# Recognition of a Thalassobaculum OmpA family protein by a minibinder

The target is an OmpA family protein from Thalassobaculum, possibly a single domain of it.

Target sequence: MPKRQEATPASAPVATTSSPAPQPSSQSASGDTTRIAFPGGQSQLPGDAAAKLDPVIAKLKEDSGLRLQLMAYANGDQDGANKARRLSLSRALAVRAYLIDNDIASTRMDVRALGNRADDGPADRVDLVVINR

The starting design is a helical minibinder of 90 residues: SKKEIKELKEKLKIAKQLKKDIKKGKYTKEFFANLLLVAEDLDADEEFGALAYITGDQAEEVFKIVFEVIEIKIKKLIKRLKKKLKEAEQ

Structure prediction before any mutation:
């Protein structure tokens, strides 16, 4: 009678709950937001943009599963909403062009030109929101 | 007036540069700044709206389609500015 020494070792990888990222920690696989403030009325990248954008570029290069949402805003009242949207678009596309020049694939970036709809923070800005697929 | 002529000449210069950039497919941050300077003269709110919400997967095709239309509108703007400039200089 052959001996069954089946300790079932193939069926018990104990690491199944090794989701060692404890789910109670605020799990934000894409919780990073980088904010670039713009002078009023301008869409040209400010002088400190590279210092803020370079860490985002490095993060995207380290993890090809990450995407970026460019949320752009511009100051304006209700009568200037179309102008604010056009300014915010120009800001988002300026940041996007910078990232493409730094070898970030354009397919990884979404544009959201939100104009004067900033609820929180400076009205003249672009937020770079890192998103995990 | 002299002020009007100066403004028309500046807009015309910007519009011609935009046309050149679109023809070459050159969409730099300077391009978008220049586009903003003439945006109210282009009657292009639908085109700007299409650019305002772009997923990365769609961006290349959306840019191609949208800037073909914007180029047509820039050509029309150039014609209008040349006519206004000629009339203002008489």
């Amino acid at each position: 009678m052959p001996k069954r020494q089946e300790a079932t070792p193939a069926s018990a990888p104990v690491a199944t709950t090794s989701s060692p990222a404890p789910q109670p920690s605020s799990q934000s696989a894409s919780g990073d937001t980088t904010r670039i403030a713009f002078p009023g009325g301008q869409s040209q990248l400010p002088g400190d943009a590279a210092a803020k954008l370079d860490p985002v570029i490095a993060k995207l290069k380290e993890d090809s599963g990450l995407r970026l949402q460019l949320m752009a805003y511009a100051n304006g009242d209700q009568d200037g909403a179309n102008k604010a949207r056009r300014l915010s678009l120009s800001r988002a596309l300026a940041v996007r062009a910078y990232l493409i020049d730094n070898d970030i694939a354009s397919t990884r970036m979404d544009v959201r030109a939100l104009g004067n709809r900033a609820d929180d923070g400076p009205a003249d800005r672009v937020d770079l929101v890192v998103i995990n697929r | 007036s002299k002020k009007e002529i100066k403004e028309l000449k500046e807009k015309l210069k910007i519009a011609k540069q935009l046309k050149k950039d679109i023809k070459k497919g050159k969409y730099t941050k300077e391009f978008f700044a220049n586009l903003l300077l003439v945006a109210e003269d282009l009657d292009a709110d639908e085109e700007f709206g299409a650019l305002a919400y772009i997923t990365g997967d769609q961006a290349e095709e959306v840019f191609k389609i949208v800037f073909e239309v914007i180029e047509i509108k820039i050509k029309k703007l150039i014609k209008r500015l040349k006519k206004k400039l000629k009339e203002a200089e008489q």

Every structure and binding effect described here is computed, not measured.

Binder helices 2 and 3 lie against a target helix. The binder's F32, L36, F48 and L51, with F63 from helix 4, cover a largely nonpolar stretch that includes target L87, L89 and L93. Binder K29 rests on target A94, while E40 and D45 form salt bridges with target R86. Alongside, the backbones of binder A52, I54 and G56 hydrogen-bond to a target strand at A113, V111 and M109.

Mutations are always in the binder. Each variant is compared with the reference, the best design up to that point.

## 1. D45Y and F63Q

Together, D45Y and F63Q are expected to reduce affinity sharply. Tyrosine removes the charge that pairs with target R86, and glutamine replaces a ring lying against target L93 and R96. The variant cannot be placed reliably on the target, and either loss could be responsible. The starting design remains the reference.

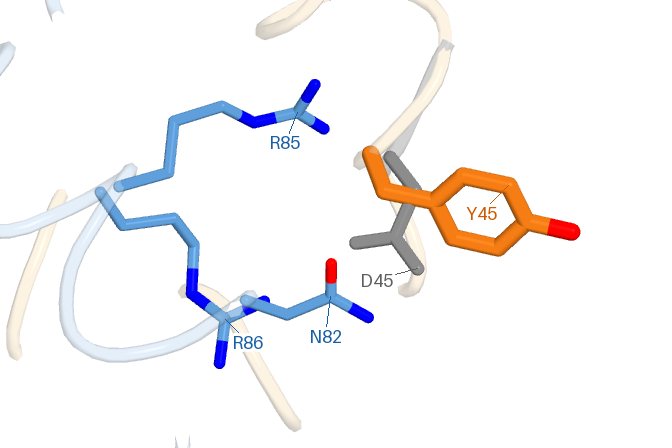
D45Y near target N82, R85 and R86, with the variant laid onto the earlier pose (old side chain gray, new one orange, target residues blue). These views use one predicted model apiece and draw its polar contacts as dashes; the text follows the consensus of the predictions, so the two can differ.

## 2. E40D

E40D is predicted to be harmless, with no clear gain. The shorter acid keeps the salt bridge to target R86 and adds one to target K83. An extra ion pair need not pay, perhaps because charged groups must give up water to form it. The mutation is not kept.

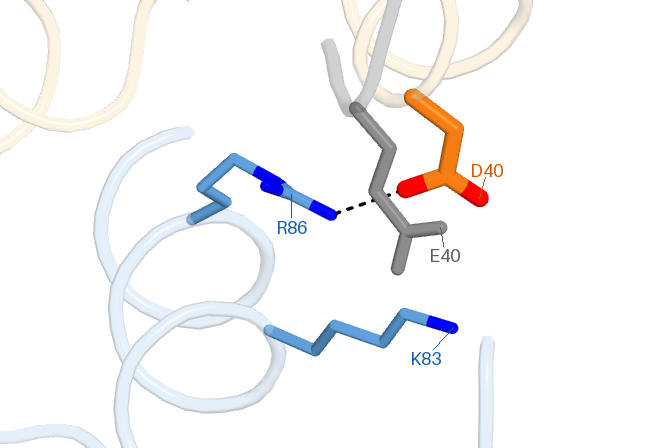
E40D beside target K83 and R86.

## 3. A39L

A39L is expected to enhance affinity. Alanine in helix 2 only grazes target R86, whereas leucine lies against it; arginine offers a greasy stem as well as a charged tip. Binder F48 also gains contact with target S90 and L93, and binder L51 with L93, suggesting a snugger fit overall. This variant becomes the reference.

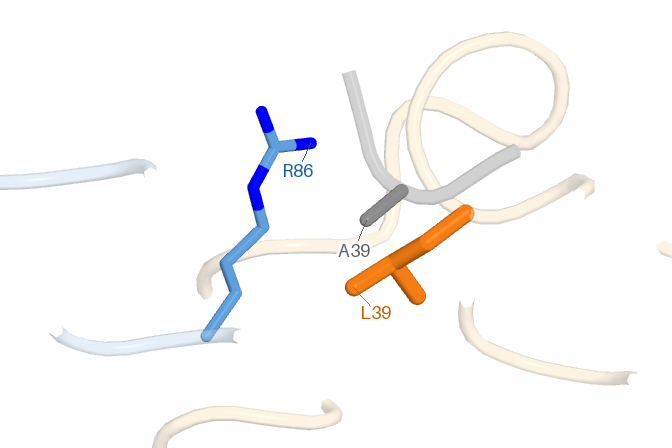
A39L beside target R86.

## 4. A33G and I54L

The combination of A33G and I54L is computed to be favorable, and both are carried forward. Position 33 still just brushes target S43 and S90. Leucine in the loop, like isoleucine, touches target V111 and hydrogen-bonds to its backbone, while binder Y53 loses a hydrogen bond to the backbone of target A113. These contacts do not explain the gain or assign it to either mutation.

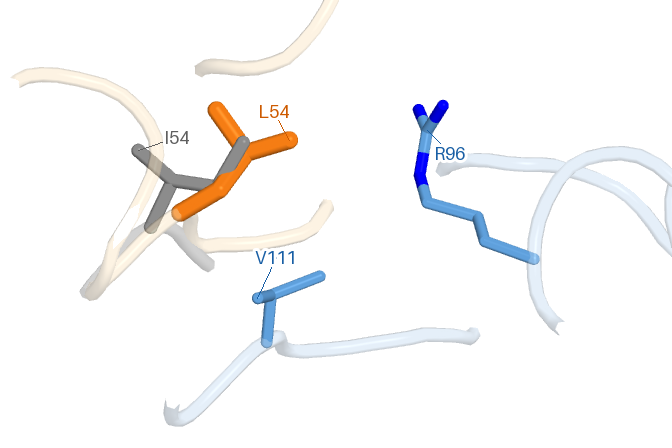
I54L near target R96 and V111.

## 5. L39F and F48W

With L39F and F48W, the design is expected to be a weaker binder. F39 still meets target R86. W48 keeps the contacts with target L89, S90 and L93 and also reaches R86, hydrogen-bonding to its backbone. However, binder D45 no longer nestles against R86, and binder L51 leaves L93. The larger side chains may crowd their neighbors, and neither is kept.

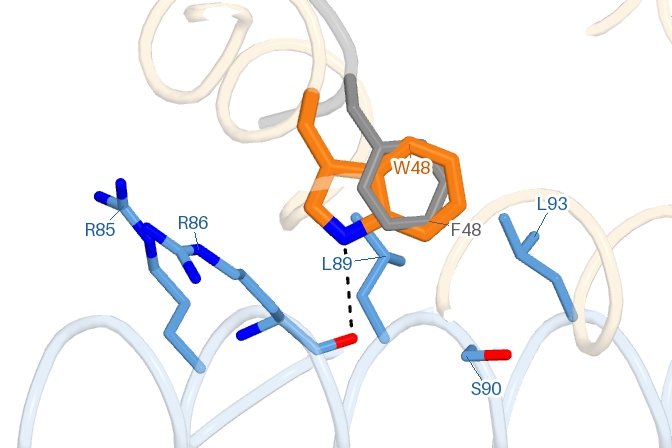
F48W among target R85, R86, L89, S90 and L93.

## 6. F48K

F48K is predicted to be very harmful and is discarded. Phenylalanine in helix 3 covers target L89, S90 and L93; with lysine, no dependable complex emerges. Burying a positive charge on this mostly nonpolar patch, close to the target's arginines, is probably costly.

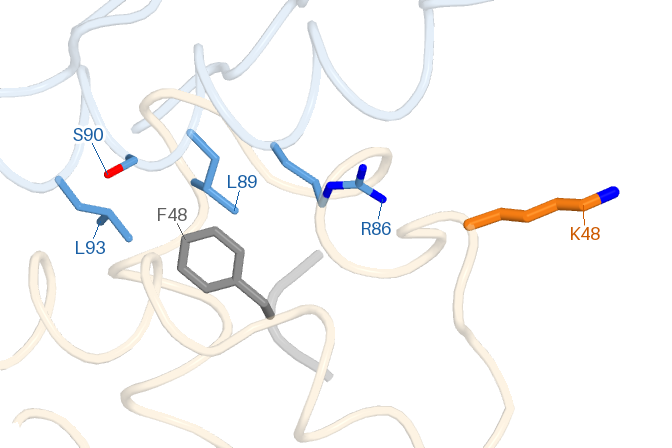
F48K near target R86, L89, S90 and L93, with the variant laid onto the earlier pose.

## 7. E40D

Made in the present reference, E40D is predicted to boost binding. Here E40 has no persistent partner, and aspartate restores the salt bridge to target R86. Binder D45 also gains a hydrogen bond to target N82. The contrast with variant 2 suggests that aspartate helps when it supplies a pairing that glutamate has lost. D40 is kept.

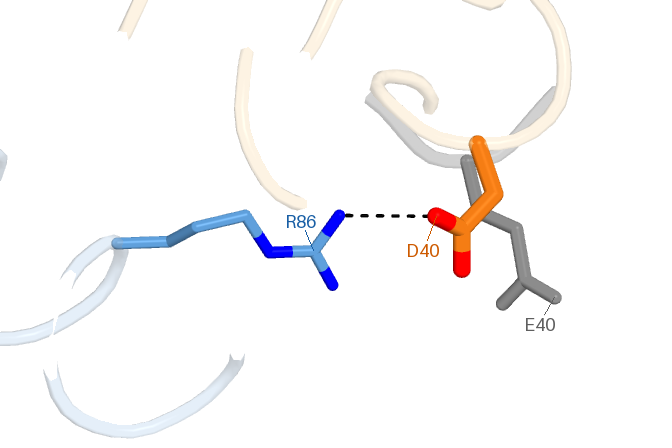
E40D beside target R86.

## 8. E60P

E60P is computed to be unfavorable and is dropped. The glutamate makes only glancing contact with target S106, and proline has no steady partner. Farther away, binder D45 loses its salt bridge to target R85 and its close fit against R86. Proline lacks a backbone NH, so it may disturb helix 4 and shift the binder.

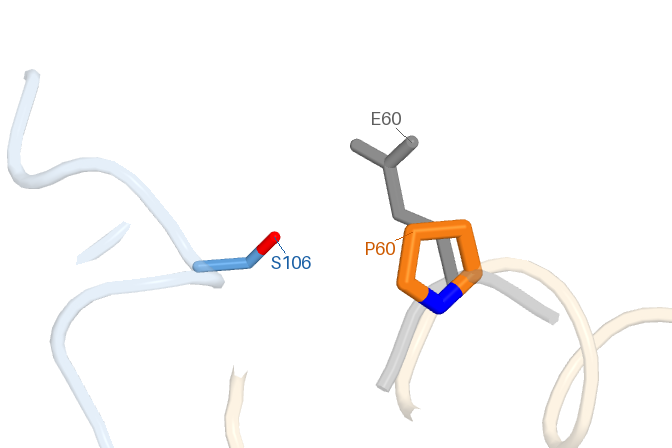
E60P near target S106.

## 9. F48N

F48N is expected to reduce affinity severely, so the reference stands. With asparagine replacing the ring over target L89, S90 and L93, the binder's placement becomes uncertain. Asparagine is neutral, so lysine's charge is probably not the whole problem in variant 6: this site appears to need nonpolar surface.

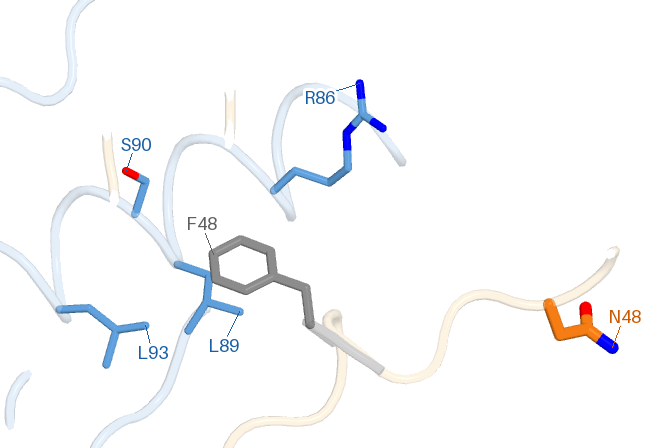
F48N near target R86, L89, S90 and L93, with the variant laid onto the earlier pose.

## 10. F32L

Although chemically conservative, F32L is predicted to diminish binding greatly and is not kept. F32 in helix 2 lies across target S90 and L93, and its backbone hydrogen-bonds to S90. Leucine retains only the L93 contact. Hydrophobicity alone seems insufficient here, and the broad, flat ring probably matters.

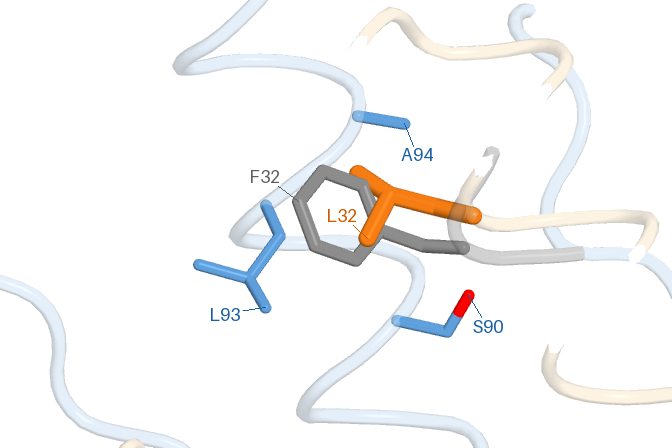
F32L beside target S90, L93 and A94.

## 11. F32T, L51Y and A59K

The variant carrying F32T, L51Y and A59K is expected to be a much weaker binder and is set aside. No convincing arrangement on the target is found. Threonine removes the ring from target S90 and L93, tyrosine enlarges the residue against L89 and L93, and lysine brings positive charge near target R96. Variant 10 makes F32T a suspect, but all three could contribute.

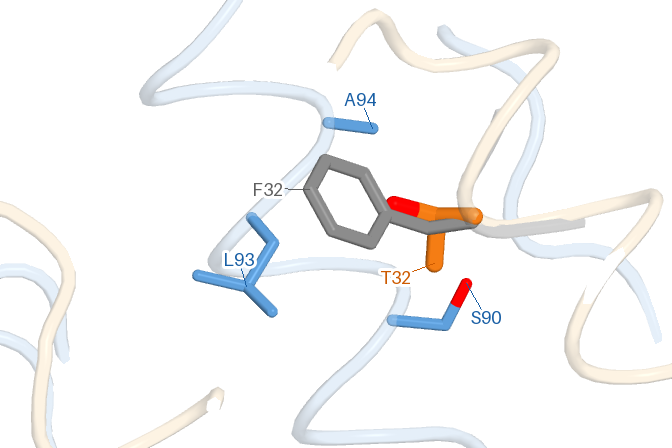
F32T near target S90, L93 and A94, with the variant laid onto the earlier pose.

## 12. F48H and L54N

Pairing F48H with L54N is computed to be strongly unfavorable, and neither is retained. Polar side chains replace nonpolar ones over target L89 and L93 and at target V111, and the modelled complex is unreliable. This fits the earlier polar substitutions at position 48, though it leaves the separate effect of L54N unknown.

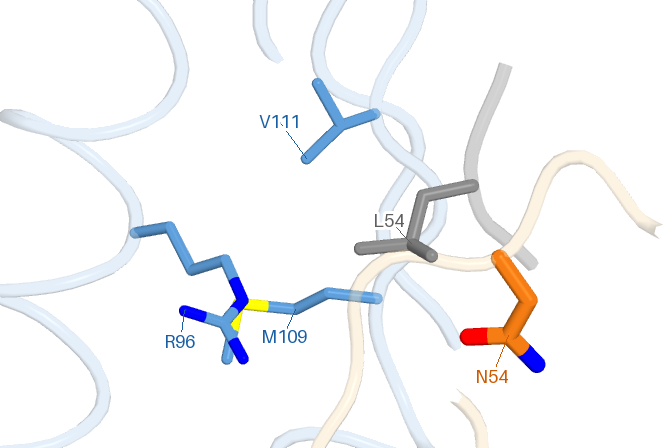
L54N near target R96, M109 and V111.

## 13. F32D and F63H

F32D with F63H is predicted to be highly harmful, leaving the reference unchanged. Aspartate puts a charge where the ring meets target S90 and L93, and histidine makes the residue against target R96 more polar. No binding mode can be trusted. Losing F32 may suffice to explain this, but F63H is not tested alone.

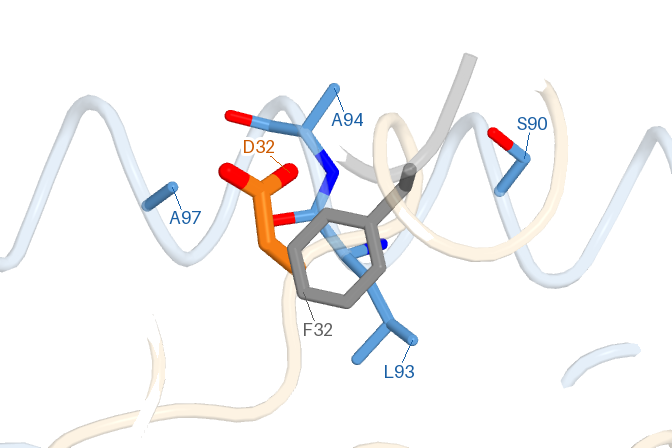
F32D near target S90, L93, A94 and A97, with the variant laid onto the earlier pose.

## 14. L39A, Y53E and L54I

Combined, L39A, Y53E and L54I are expected to reduce affinity greatly, and none is kept. E53 forms a salt bridge with target R112 but gives up tyrosine's packing against R112 and L114. A39 still touches target R86, while I54 keeps only its backbone bond to target V111. Binder F32 loses packing against S90, and binder D45 loses both its R85 salt bridge and its R86 packing. The new ion pair apparently cannot offset this widespread loosening.

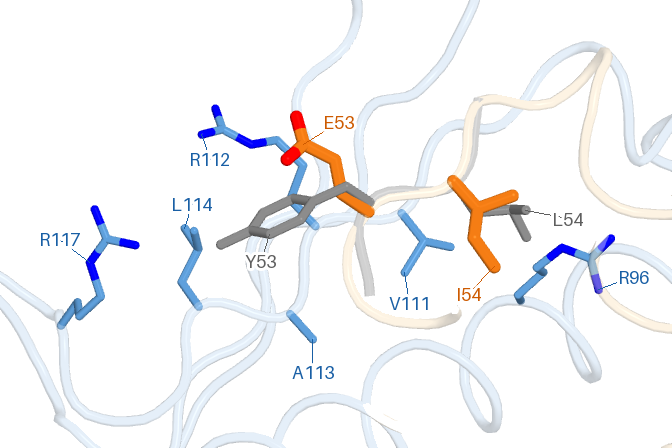
Y53E and L54I near target R96, V111, R112, A113, L114 and R117.

## 15. T55N

T55N is predicted to be helpful and joins the reference. Threonine in the loop merely skims target M109 and D110, whereas asparagine hydrogen-bonds to target R112. The backbone of binder L54 also gains a bond to R112. The amide oxygen is a good acceptor for arginine and plausibly helps secure the loop along the strand.

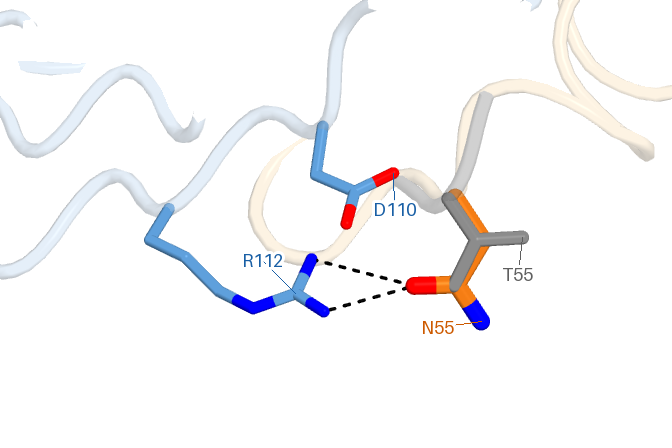
T55N beside target D110 and R112.

## 16. L36G, F48V and Y53Q

Although each reduces side-chain size, L36G, F48V and Y53Q together are expected to enhance affinity. G36 gives up leucine's packing against target R86, L87 and S90, and Q53 only grazes target V111 and R112. V48 stays on target L89 but exchanges S90 and L93 for R85 and R86.

Binder F32 moves from target S90 toward A94, and its backbone now bonds to target S43. Binder K29 gains target Y98, while D45 loses its bond to target N82. Less bulk may let the binder settle differently, though no single mutation can be credited. All three are carried forward.

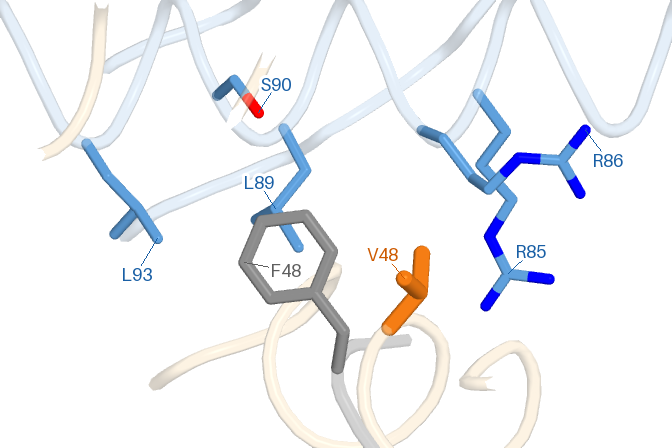
F48V among target R85, R86, L89, S90 and L93.

## 17. L51D

L51D is predicted to diminish binding drastically and is rejected. Aspartate in helix 3 leaves target L89 to form a salt bridge with target R85. Binder V48 also loses L89, and binder D40 and D45 lose their salt bridges to R86. Despite new contacts from binder L39, Q53 and F63, uncovering L89 and unpairing R86 appears a poor trade.

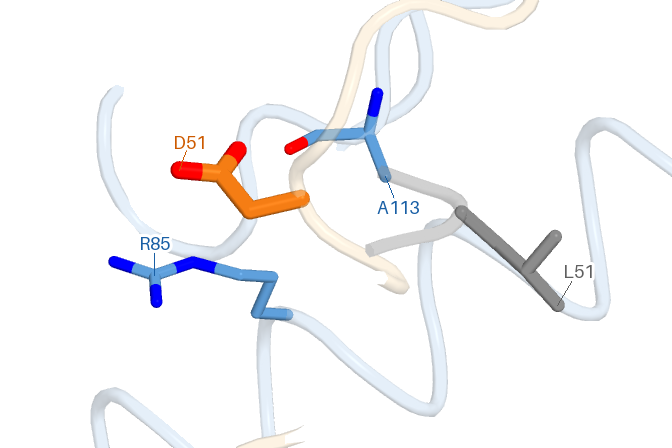
L51D near target R85 and A113, with the old binder laid onto the new pose.

## 18. L39A and L54I

Restoring the original residues through L39A and L54I is computed to be unfavorable, so both leucines stay. A39 still touches target R86, and I54 hydrogen-bonds to target V111 and R112 but no longer packs against V111. Binder Q53 gains target R112, and binder F63 gains L93 and R96. Reduced nonpolar coverage may outweigh these additions; variant 3 points toward position 39, without excluding a role for 54.

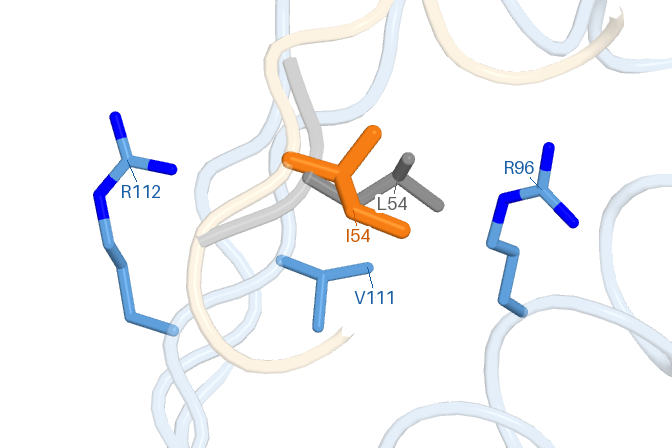
L54I near target R96, V111 and R112.

## 19. K29A, D40E and V62I

As a set, K29A, D40E and V62I are predicted to be harmless but bring no clear benefit, and they are not adopted. A29 keeps target L45 and exchanges Y98 for A94. E40 touches target R86 without aspartate's salt bridges to K83 and R86, and position 62 has no lasting target contact with either side chain. The effects may be small or may cancel.

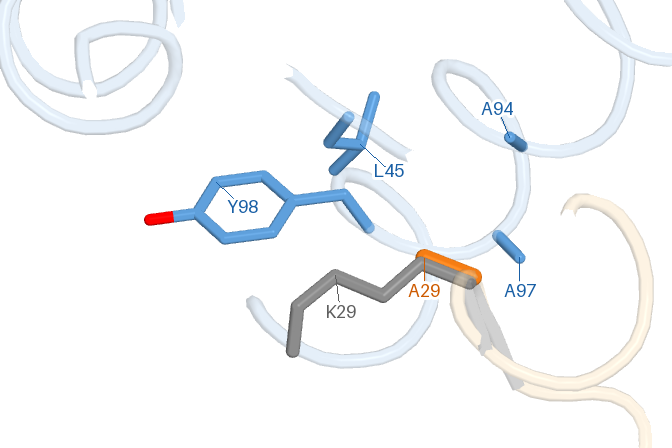
K29A near target L45, A94, A97 and Y98.

## The final design and what the target favors

The best design is variant 16, which carries A33G, L36G, A39L, E40D, F48V, Y53Q, I54L and T55N. Its interface is modelled with confidence, and it is expected to be a much stronger binder than the starting design.

Final sequence: SKKEIKELKEKLKIAKQLKKDIKKGKYTKEFFGNLGLVLDDLDADEEVGALAQLNGDQAEEVFKIVFEVIEIKIKKLIKRLKKKLKEAEQ

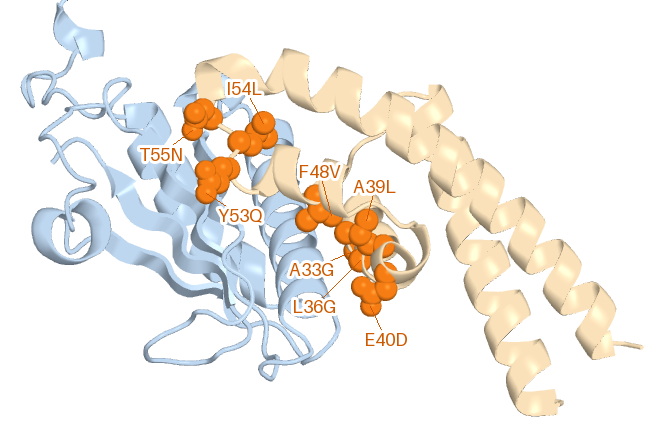
The final complex, with the target pale blue, the binder pale orange and side chains that differ from the start as orange spheres.

The predictions favor nonpolar coverage of the target helix. Binder position 32 prefers phenylalanine, which ends up against target L93, A94 and A97. Positions 48 and 51 cover target L89: phenylalanine, or valine alongside G36 and Q53, suits 48, and leucine suits 51. Glycines at 33 and 36 are accommodated near target S43, though neither is tested alone.

Around target R86, the favored arrangement is leucine at binder position 39 with acids at 40 and 45, and the advantage of aspartate at 40 depends on context. Along the target strand, the backbones of binder A52, L54 and G56 supply the pairing, with L54 also resting on target V111 and N55 hydrogen-bonding to target R112.

The predictions argue against removing the ring at 32, placing polar or charged residues at 48 or 51, enlarging 39 and 48 together, and putting proline at 60. Above all, they disfavor a new salt bridge bought at the cost of nonpolar packing.